The target is a bacterial mRNA interferase: MKINQYDIWLADLNPSRGTEPGKTRPVVIVQTDLLNETHLSTLICPITTNVQAEIELLRVHLKKNQLDKLSDVLVDQIRAIDNKRLISRLGQLTKEQQAKLRNNLRIVLDI

The starting design is an 89-residue minibinder: MSKEEILEKLKEIVEKVLEKIGLKAEVEKSAEPFNPPGGSKYLAIVKDKDEGDYYNFAGKTFEEYEKNAEKLLKELKGKKNLKVIVFAQ

Folding the sequences together gives this model.
């Protein structure tokens, strides 16, 4: 399946689960599409329903109807996951959210 | 079986399990592609719309899918606002 930067995917972040049914979590793809075409892993930021509206640098706030519950992107929890952990695409960040995420990542990573 | 016939069967299996355990949920079919966990052909995503939590179960056969549906959905007894989306390939 095609993985695009700024897509929102459901992912299995529990490495020892095997084939058992269980909990999954939404994540945002932050890796460049130059790598997403051929690389076997991708860089993601998790999404949480523990929203903190006052935090603007470490969070990108999603809109109310974008997911089932109001949610934040956790900018500082960037990590790599195997592409096999990505299960289903939920949607994509808005262009405004993409710009915010790029800016926040630059500041958090000092680049 | 056509993909639509498979999706209808997957929905019926989930509805059967939901009724058996006394759990209410909306069940919806999706034609969208997915990455099959462990080489499975059948997938269900369960949304807890109150908590904003997500779960999945899967199977290579209808029988395995049904067993996994029972295992997962039993753990969600008492939830009041669930939506299940079924996928096939």
């Amino acid at each position: 399946m095609k993985i695009n930067q700024y897509d929102i995917w459901l992912a299995d972040l529990n490495p020892s689960r095997g084939t058992e049914p269980g909990k999954t979590r939404p994540v945002v793809i932050v890796q460049t599409d130059l790598l997403n075409e051929t690389h076997l892993s991708t860089l993601i930021c998790p999404i949480t329903t523990n929203v903190q509206a006052e935090i603007e640098l470490l969070r990108v706030h999603l809109k109310k109807n974008q997911l089932d519950k109001l949610s934040d992107v956790l900018v500082d929890q960037i990590r790599a996951i195997d592409n096999k952990r990505l299960i289903s695409r939920l949607g994509q960040l808005t262009k405004e959210q993409q710009a915010k995420l790029r800016n926040n990542l630059r500041i958090v990573l000092d680049i | 079986m056509s993909k639509e016939e498979i999706l209808e069967k997957l929905k019926e299996i989930v509805e059967k399990v939901l009724e058996k355990i006394g759990l209410k949920a909306e069940v919806e079919k999706s034609a969208e592609p997915f990455n099959p966990p462990g080489g499975s052909k059948y997938l269900a995503i369960v949304k807890d719309k109150d908590e904003g939590d997500y779960y999945n179960f899967a199977g290579k056969t209808f029988e395995e899918y049904e067993k996994n549906a029972e295992k997962l959905l039993k753990e969600l007894k008492g939830k009041k606002n669930l939506k299940v989306i079924v996928f096939a390939q």

All structures here are computer models, and every effect on binding is predicted from them rather than measured.

Problem: Does swapping the binder's phenylalanine 34 to valine and asparagine 35 to glycine leave binding intact?

Solution: No, predicted binding is impaired, so the starting sequence remains the working design. In a binder loop, Asn35 rests against the target's Met1 and Ile87 and hydrogen-bonds to its Leu86 backbone. Glycine, with no side chain, keeps only a backbone-to-backbone bond with target Ile87. Position 34 merely grazes the target either way, making the missing asparagine the likelier cause.

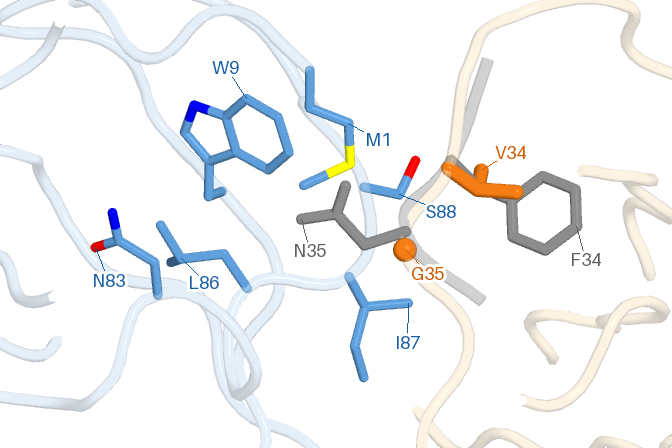
Binder phenylalanine 34 to valine and asparagine 35 to glycine near target Met1, Leu86 and Ile87, with old side chains gray, new ones orange and target residues blue. In every panel, a dashed line is a polar contact in that particular model; the description keeps to bonds found in a majority of the models.

Problem: Is a variant with glutamate 51 to serine and tyrosine 55 to leucine predicted to improve on the working design?

Solution: No, it is a step backward, and both swaps are dropped. Tyr55, on the binder's third strand, lies against target Gly22 and Lys23, while leucine holds only Lys23. A flat ring may cover the glycine backbone better. Ser51 gains a backbone hydrogen bond with target Lys69, but the binder loses packing on target Ile87 and a salt bridge to target Glu20.

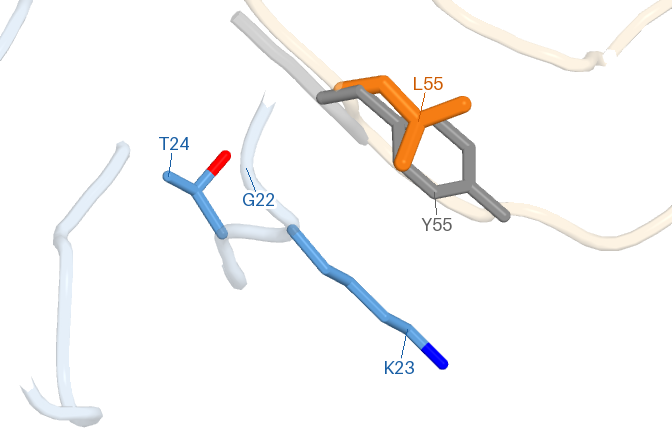
Binder tyrosine 55 to leucine, beside target Gly22, Lys23 and Thr24.

Problem: Would tyrosine 54 to arginine with tyrosine 55 to alanine count as affinity-maturing?

Solution: No, predicted affinity erodes sharply, and neither swap stays. Binder Tyr54 nestles against the target's Leu10 and Pro26 while pairing backbones with its Thr24. The variant cannot be placed reliably, so its contacts are unknown. Putting a charge beside that nonpolar patch while removing the neighboring ring plausibly unseats the strand.

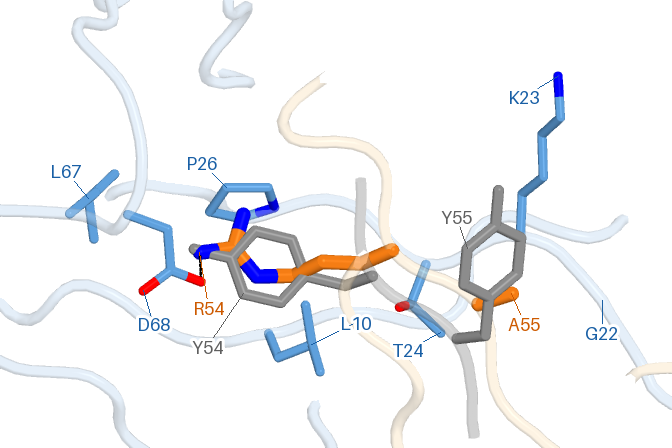
Binder tyrosine 54 to arginine and tyrosine 55 to alanine, near target Leu10, Lys23, Thr24 and Pro26.

Problem: What's the verdict on phenylalanine 34 to tyrosine?

Solution: Neutral. Predicted binding is about the same, and Phe34 stays. Either ring only brushes target Met1 and Ile87, so the added hydroxyl seems to have little to do in this loop.

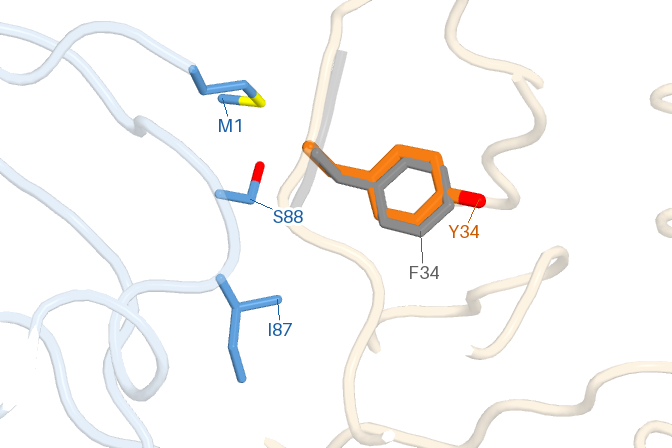
Binder phenylalanine 34 to tyrosine, near target Met1, Ile87 and Ser88.

Problem: Up, down or flat: how does aspartate 53 to glutamine affect predicted binding?

Solution: Flat, so the working design is unchanged. On the binder's third strand, Asp53 forms a salt bridge with target Lys23. Glutamine still leans on that lysine but trades the charge pair for a hydrogen bond to the target's Thr24 backbone, perhaps an even exchange.

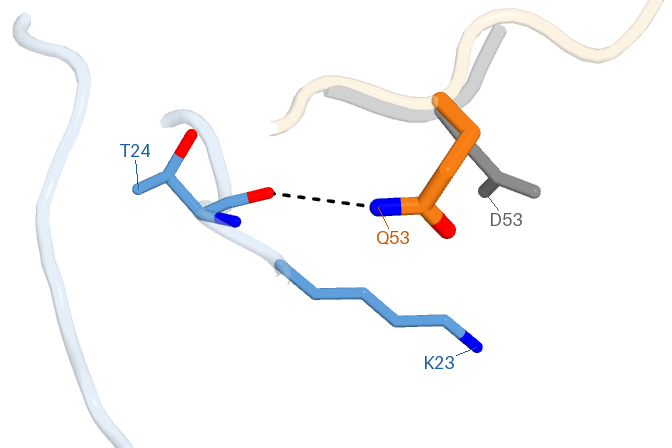
Binder aspartate 53 to glutamine, with target Lys23 and Thr24.

Problem: Does serine 30 to glycine leave binding intact?

Solution: Yes, and it improves predicted binding, so Gly30 joins the working design. Neither residue makes lasting contact with the target, but the loop changes further along. Binder Glu32 gains a salt bridge to target Arg89, and binder Pro33 meets target Trp9 and pairs backbones with that arginine, although binder Asn35 loses its packing against target Ile87. Glycine's flexibility may let the loop settle differently.

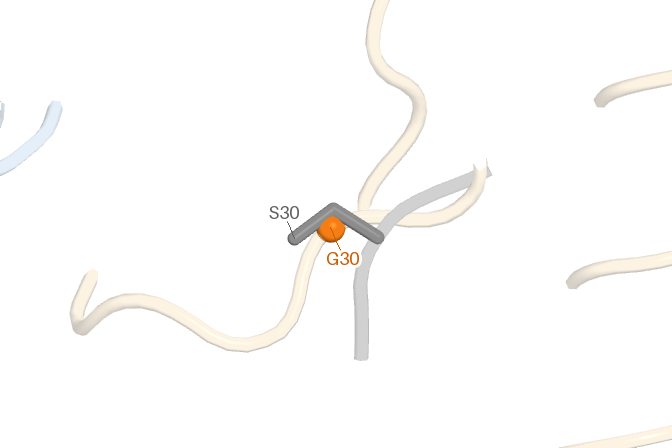
Binder serine 30 to glycine, with no target residue near enough to draw.

Problem: Are proline 33 to glutamate and tyrosine 55 to serine together expected to beat the working design?

Solution: No, they are a large step backward and are discarded. Glu33 touches target Met1 in place of proline's contacts with target Trp9 and Arg89, and the binder's Glu32 salt bridge disappears. Little Ser55 only skims target Gly22 and Lys23, which tyrosine covers. Both regions suffer, so this trial cannot divide the blame.

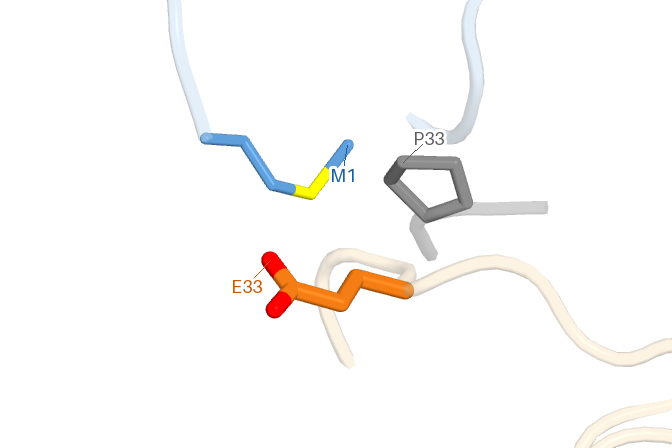
Binder proline 33 to glutamate near target Met1, with the old binder laid onto the new pose.

Problem: Would aspartate 53 to glutamate be an affinity-maturing swap?

Solution: Yes, modelled affinity rises, and Glu53 is carried forward. Both acids lie against target Lys23 and form a salt bridge with it. The difference appears next door, where binder Tyr54 now contacts target Asp68 and hydrogen-bonds to its backbone. The extra methylene may let the strand adjust while keeping the charge pair.

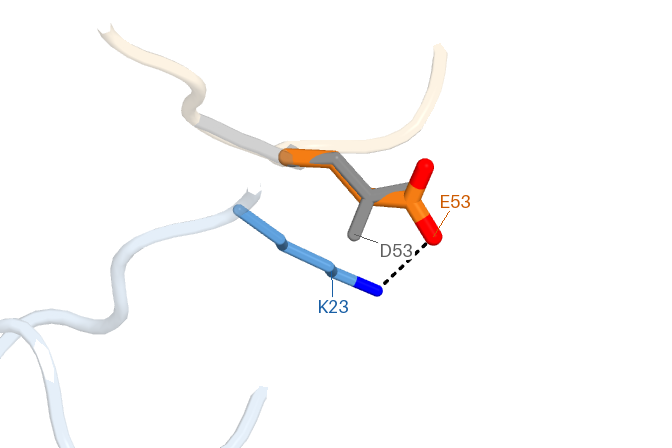
Binder aspartate 53 to glutamate, beside target Lys23.

Problem: What's the verdict on alanine 58 to asparagine?

Solution: Unfavorable, with far weaker predicted binding, so Ala58 stays. This third-strand alanine has no consistent target contact. Asparagine reaches target Thr19, while binder Asn56 loses its packing against target Thr24. A larger polar group may disturb the strand, though these contacts hardly explain so large a drop.

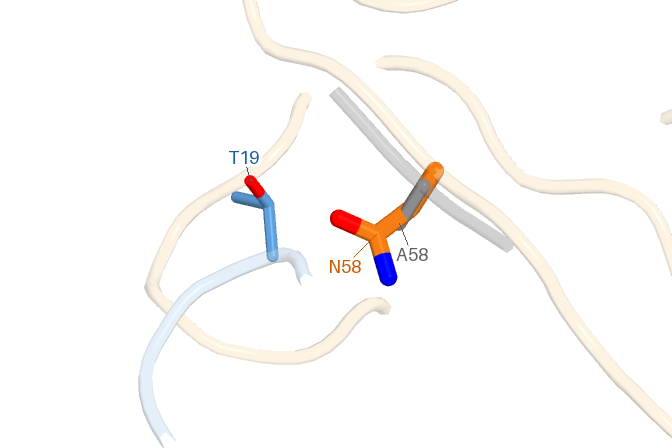
Binder alanine 58 to asparagine, next to target Thr19.

Problem: Does glycine 38 to glutamate send predicted binding up or down, or leave it flat?

Solution: Flat, and the swap is not kept. This loop position exchanges a glancing touch on target Thr19 for one on target Lys84, and binder Pro37 slips off target Ile87. The new acid forms no salt bridge, which may be why it adds nothing.

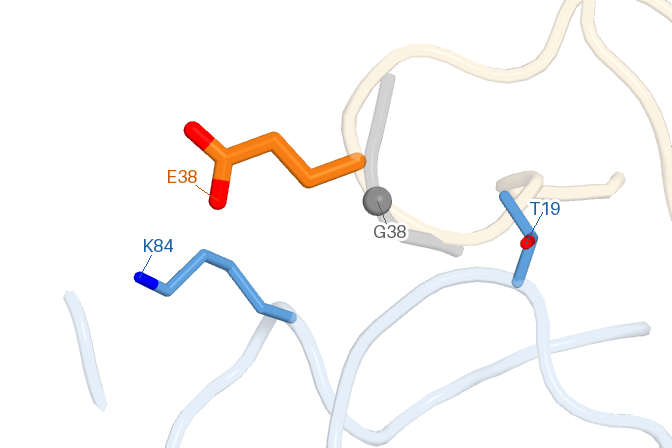
Binder glycine 38 to glutamate, with target Thr19 and Lys84.

Problem: Does binding stay intact with asparagine 35 to valine?

Solution: No, predicted binding is badly impaired, and Asn35 remains. In the working design it hydrogen-bonds to the target backbone at Lys84 and Leu86. Valine sits against target Met1 and Leu86 and keeps the backbone pairing with target Ile87, but its side chain cannot hydrogen-bond. Loop contacts with target Trp9 and Arg89 also go, suggesting that the amide anchors this whole stretch.

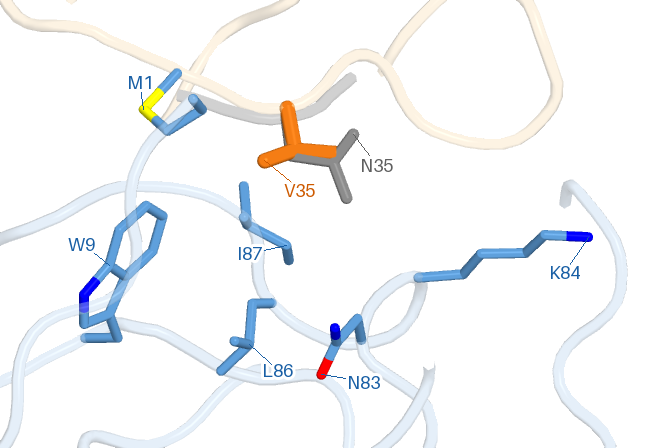
Binder asparagine 35 to valine, among target Met1, Lys84, Leu86 and Ile87.

Problem: Is asparagine 35 to aspartate plus asparagine 56 to proline predicted to be an improvement?

Solution: No, it is a major step backward and is set aside. No trustworthy bound arrangement emerges, so chemistry can only suggest why. Aspartate lacks the amide hydrogens that Asn35 can offer to target carbonyls. Proline lacks a backbone NH and could break the pairing of binder Asn56 with target Gly22. Either loss might be enough.

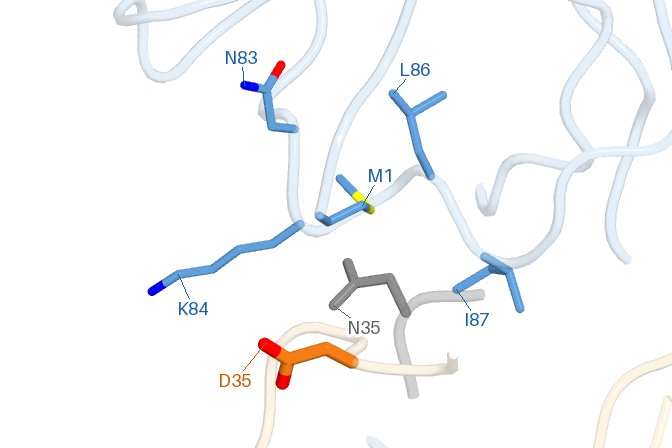
Binder asparagine 35 to aspartate near target Met1, Lys84 and Leu86, with the variant laid onto the earlier design's pose.

Problem: Would lysine 49 to glutamate mature the binder's affinity?

Solution: No, computed affinity falls steeply, so Lys49 stays. This loop lysine makes only light contact with target Asp68, but glutamate puts a negative charge beside that acid. Repulsion is the likely trouble. Binder Tyr54 also loses its hydrogen bond to the same aspartate's backbone, and packing is lost at target Trp9 and Ile87.

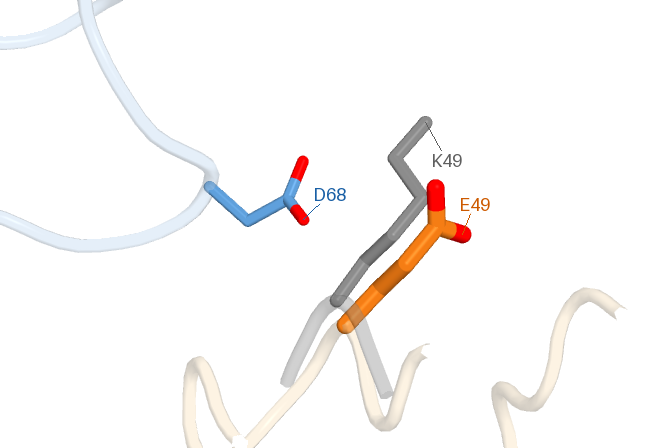
Binder lysine 49 to glutamate, beside target Asp68.

Problem: What's the verdict on phenylalanine 34 to tyrosine combined with asparagine 56 to arginine?

Solution: Favorable: predicted binding improves, and both swaps enter the working design. Arg56 preserves asparagine's backbone bond with target Gly22 and its contact with target Thr24. The long, charged side chain adds a salt bridge to the target's Asp12, hydrogen bonds to its Gly18 and Glu20 backbones, and packing against its Ile87. Binder Glu51 also pairs with target Lys69. Tyr34 touches target Ser88 more lightly than phenylalanine does and is neutral in its earlier solo trial, so arginine probably supplies the gain.

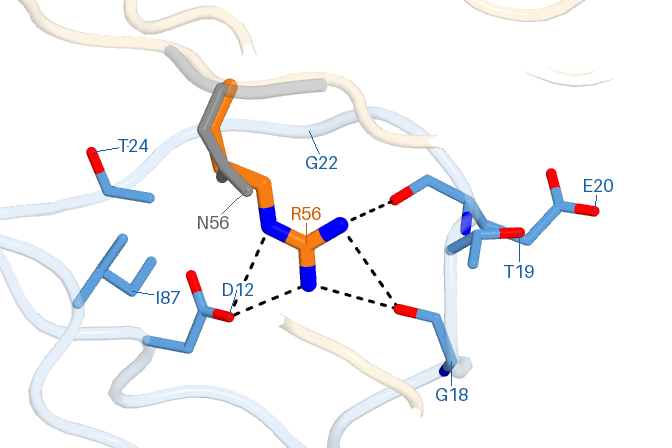
Binder asparagine 56 to arginine, among target Asp12, Gly18, Glu20, Gly22 and Ile87.

Problem: Up, down or flat: where do glycine 52 to glutamine and arginine 56 to asparagine take predicted binding?

Solution: Far down, and neither is adopted. Where Gly52 hardly reaches the target, glutamine presses against the target's Thr49, Leu67 and Lys69 and adds hydrogen bonds. Asn56, however, gives up arginine's links to target Asp12, Gly18 and Glu20, and the binder's Glu51 salt bridge vanishes. Losing arginine probably hurts, and glutamine may also crowd the strand despite its new contacts.

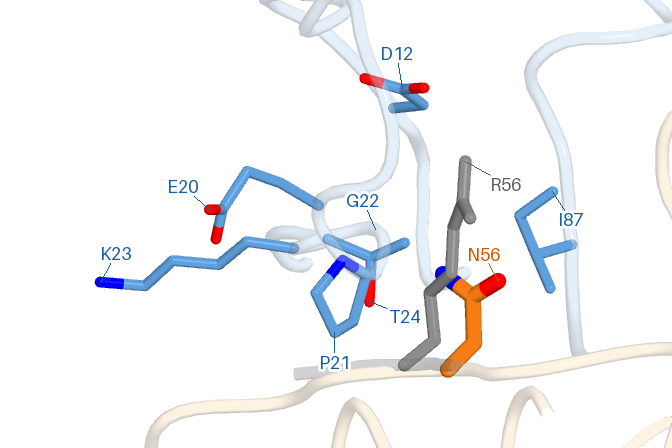
Binder arginine 56 to asparagine, near target Asp12, Glu20, Gly22 and Thr24.

Problem: Do tyrosine 34 to phenylalanine and asparagine 68 to glutamine leave binding intact?

Solution: Yes, predicted binding is essentially untouched, and the working design stands. Phe34 settles against target Ser88 again. On the binder's second helix, Gln68 copies asparagine, bonding to the target's Thr19 backbone and resting on its Pro21. Binder Arg56 gains a bond to target Thr19 as binder Glu64 loses one, and binder Phe57 leaves target Pro21. These shifts appear to cancel.

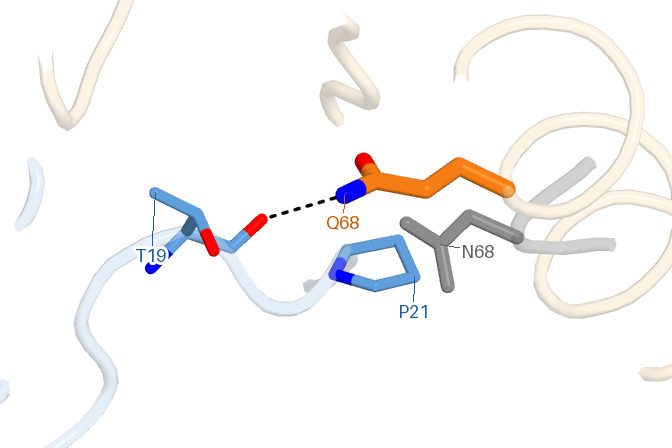
Binder asparagine 68 to glutamine, with target Thr19 and Pro21.

The best design overall carries serine 30 to glycine, phenylalanine 34 to tyrosine, aspartate 53 to glutamate and asparagine 56 to arginine, and is predicted to bind far better than the start: MSKEEILEKLKEIVEKVLEKIGLKAEVEKGAEPYNPPGGSKYLAIVKDKDEGEYYRFAGKTFEEYEKNAEKLLKELKGKKNLKVIVFAQ

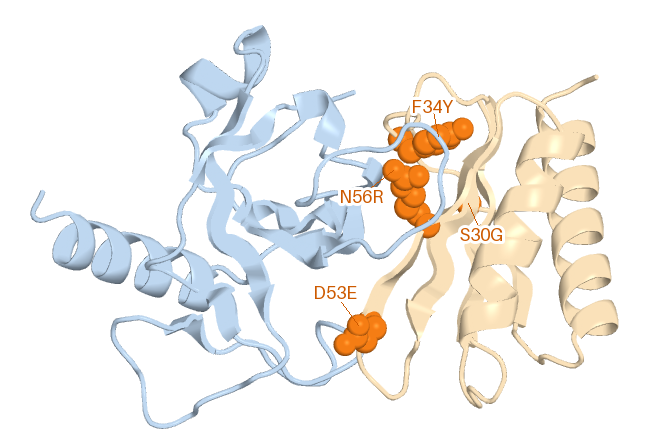
The final complex, with the target pale blue, the binder pale orange and side chains that differ from the start as orange spheres.

The predictions favor a binder whose third strand pairs with the target backbone at Gly22 and Thr24. Along that strand, they prefer glutamate at 53 for target Lys23, tyrosine at 54 for target Leu10 and Pro26, tyrosine at 55 over target Gly22, and arginine at 56 reaching target Asp12, although the last three were only changed alongside other swaps. The binder's second helix covers target Pro21, with asparagine or glutamine apparently serving at 68.

In the binder's loop, the models favor flexible glycine at 30, a hydrogen-bonding asparagine at 35 and probably proline at 33, while either phenylalanine or tyrosine suits 34. They argue against an acid at 49 facing target Asp68, enlarging Ala58 to asparagine, removing the Asn35 amide or the strand's aromatic rings, and probably placing proline where backbones pair.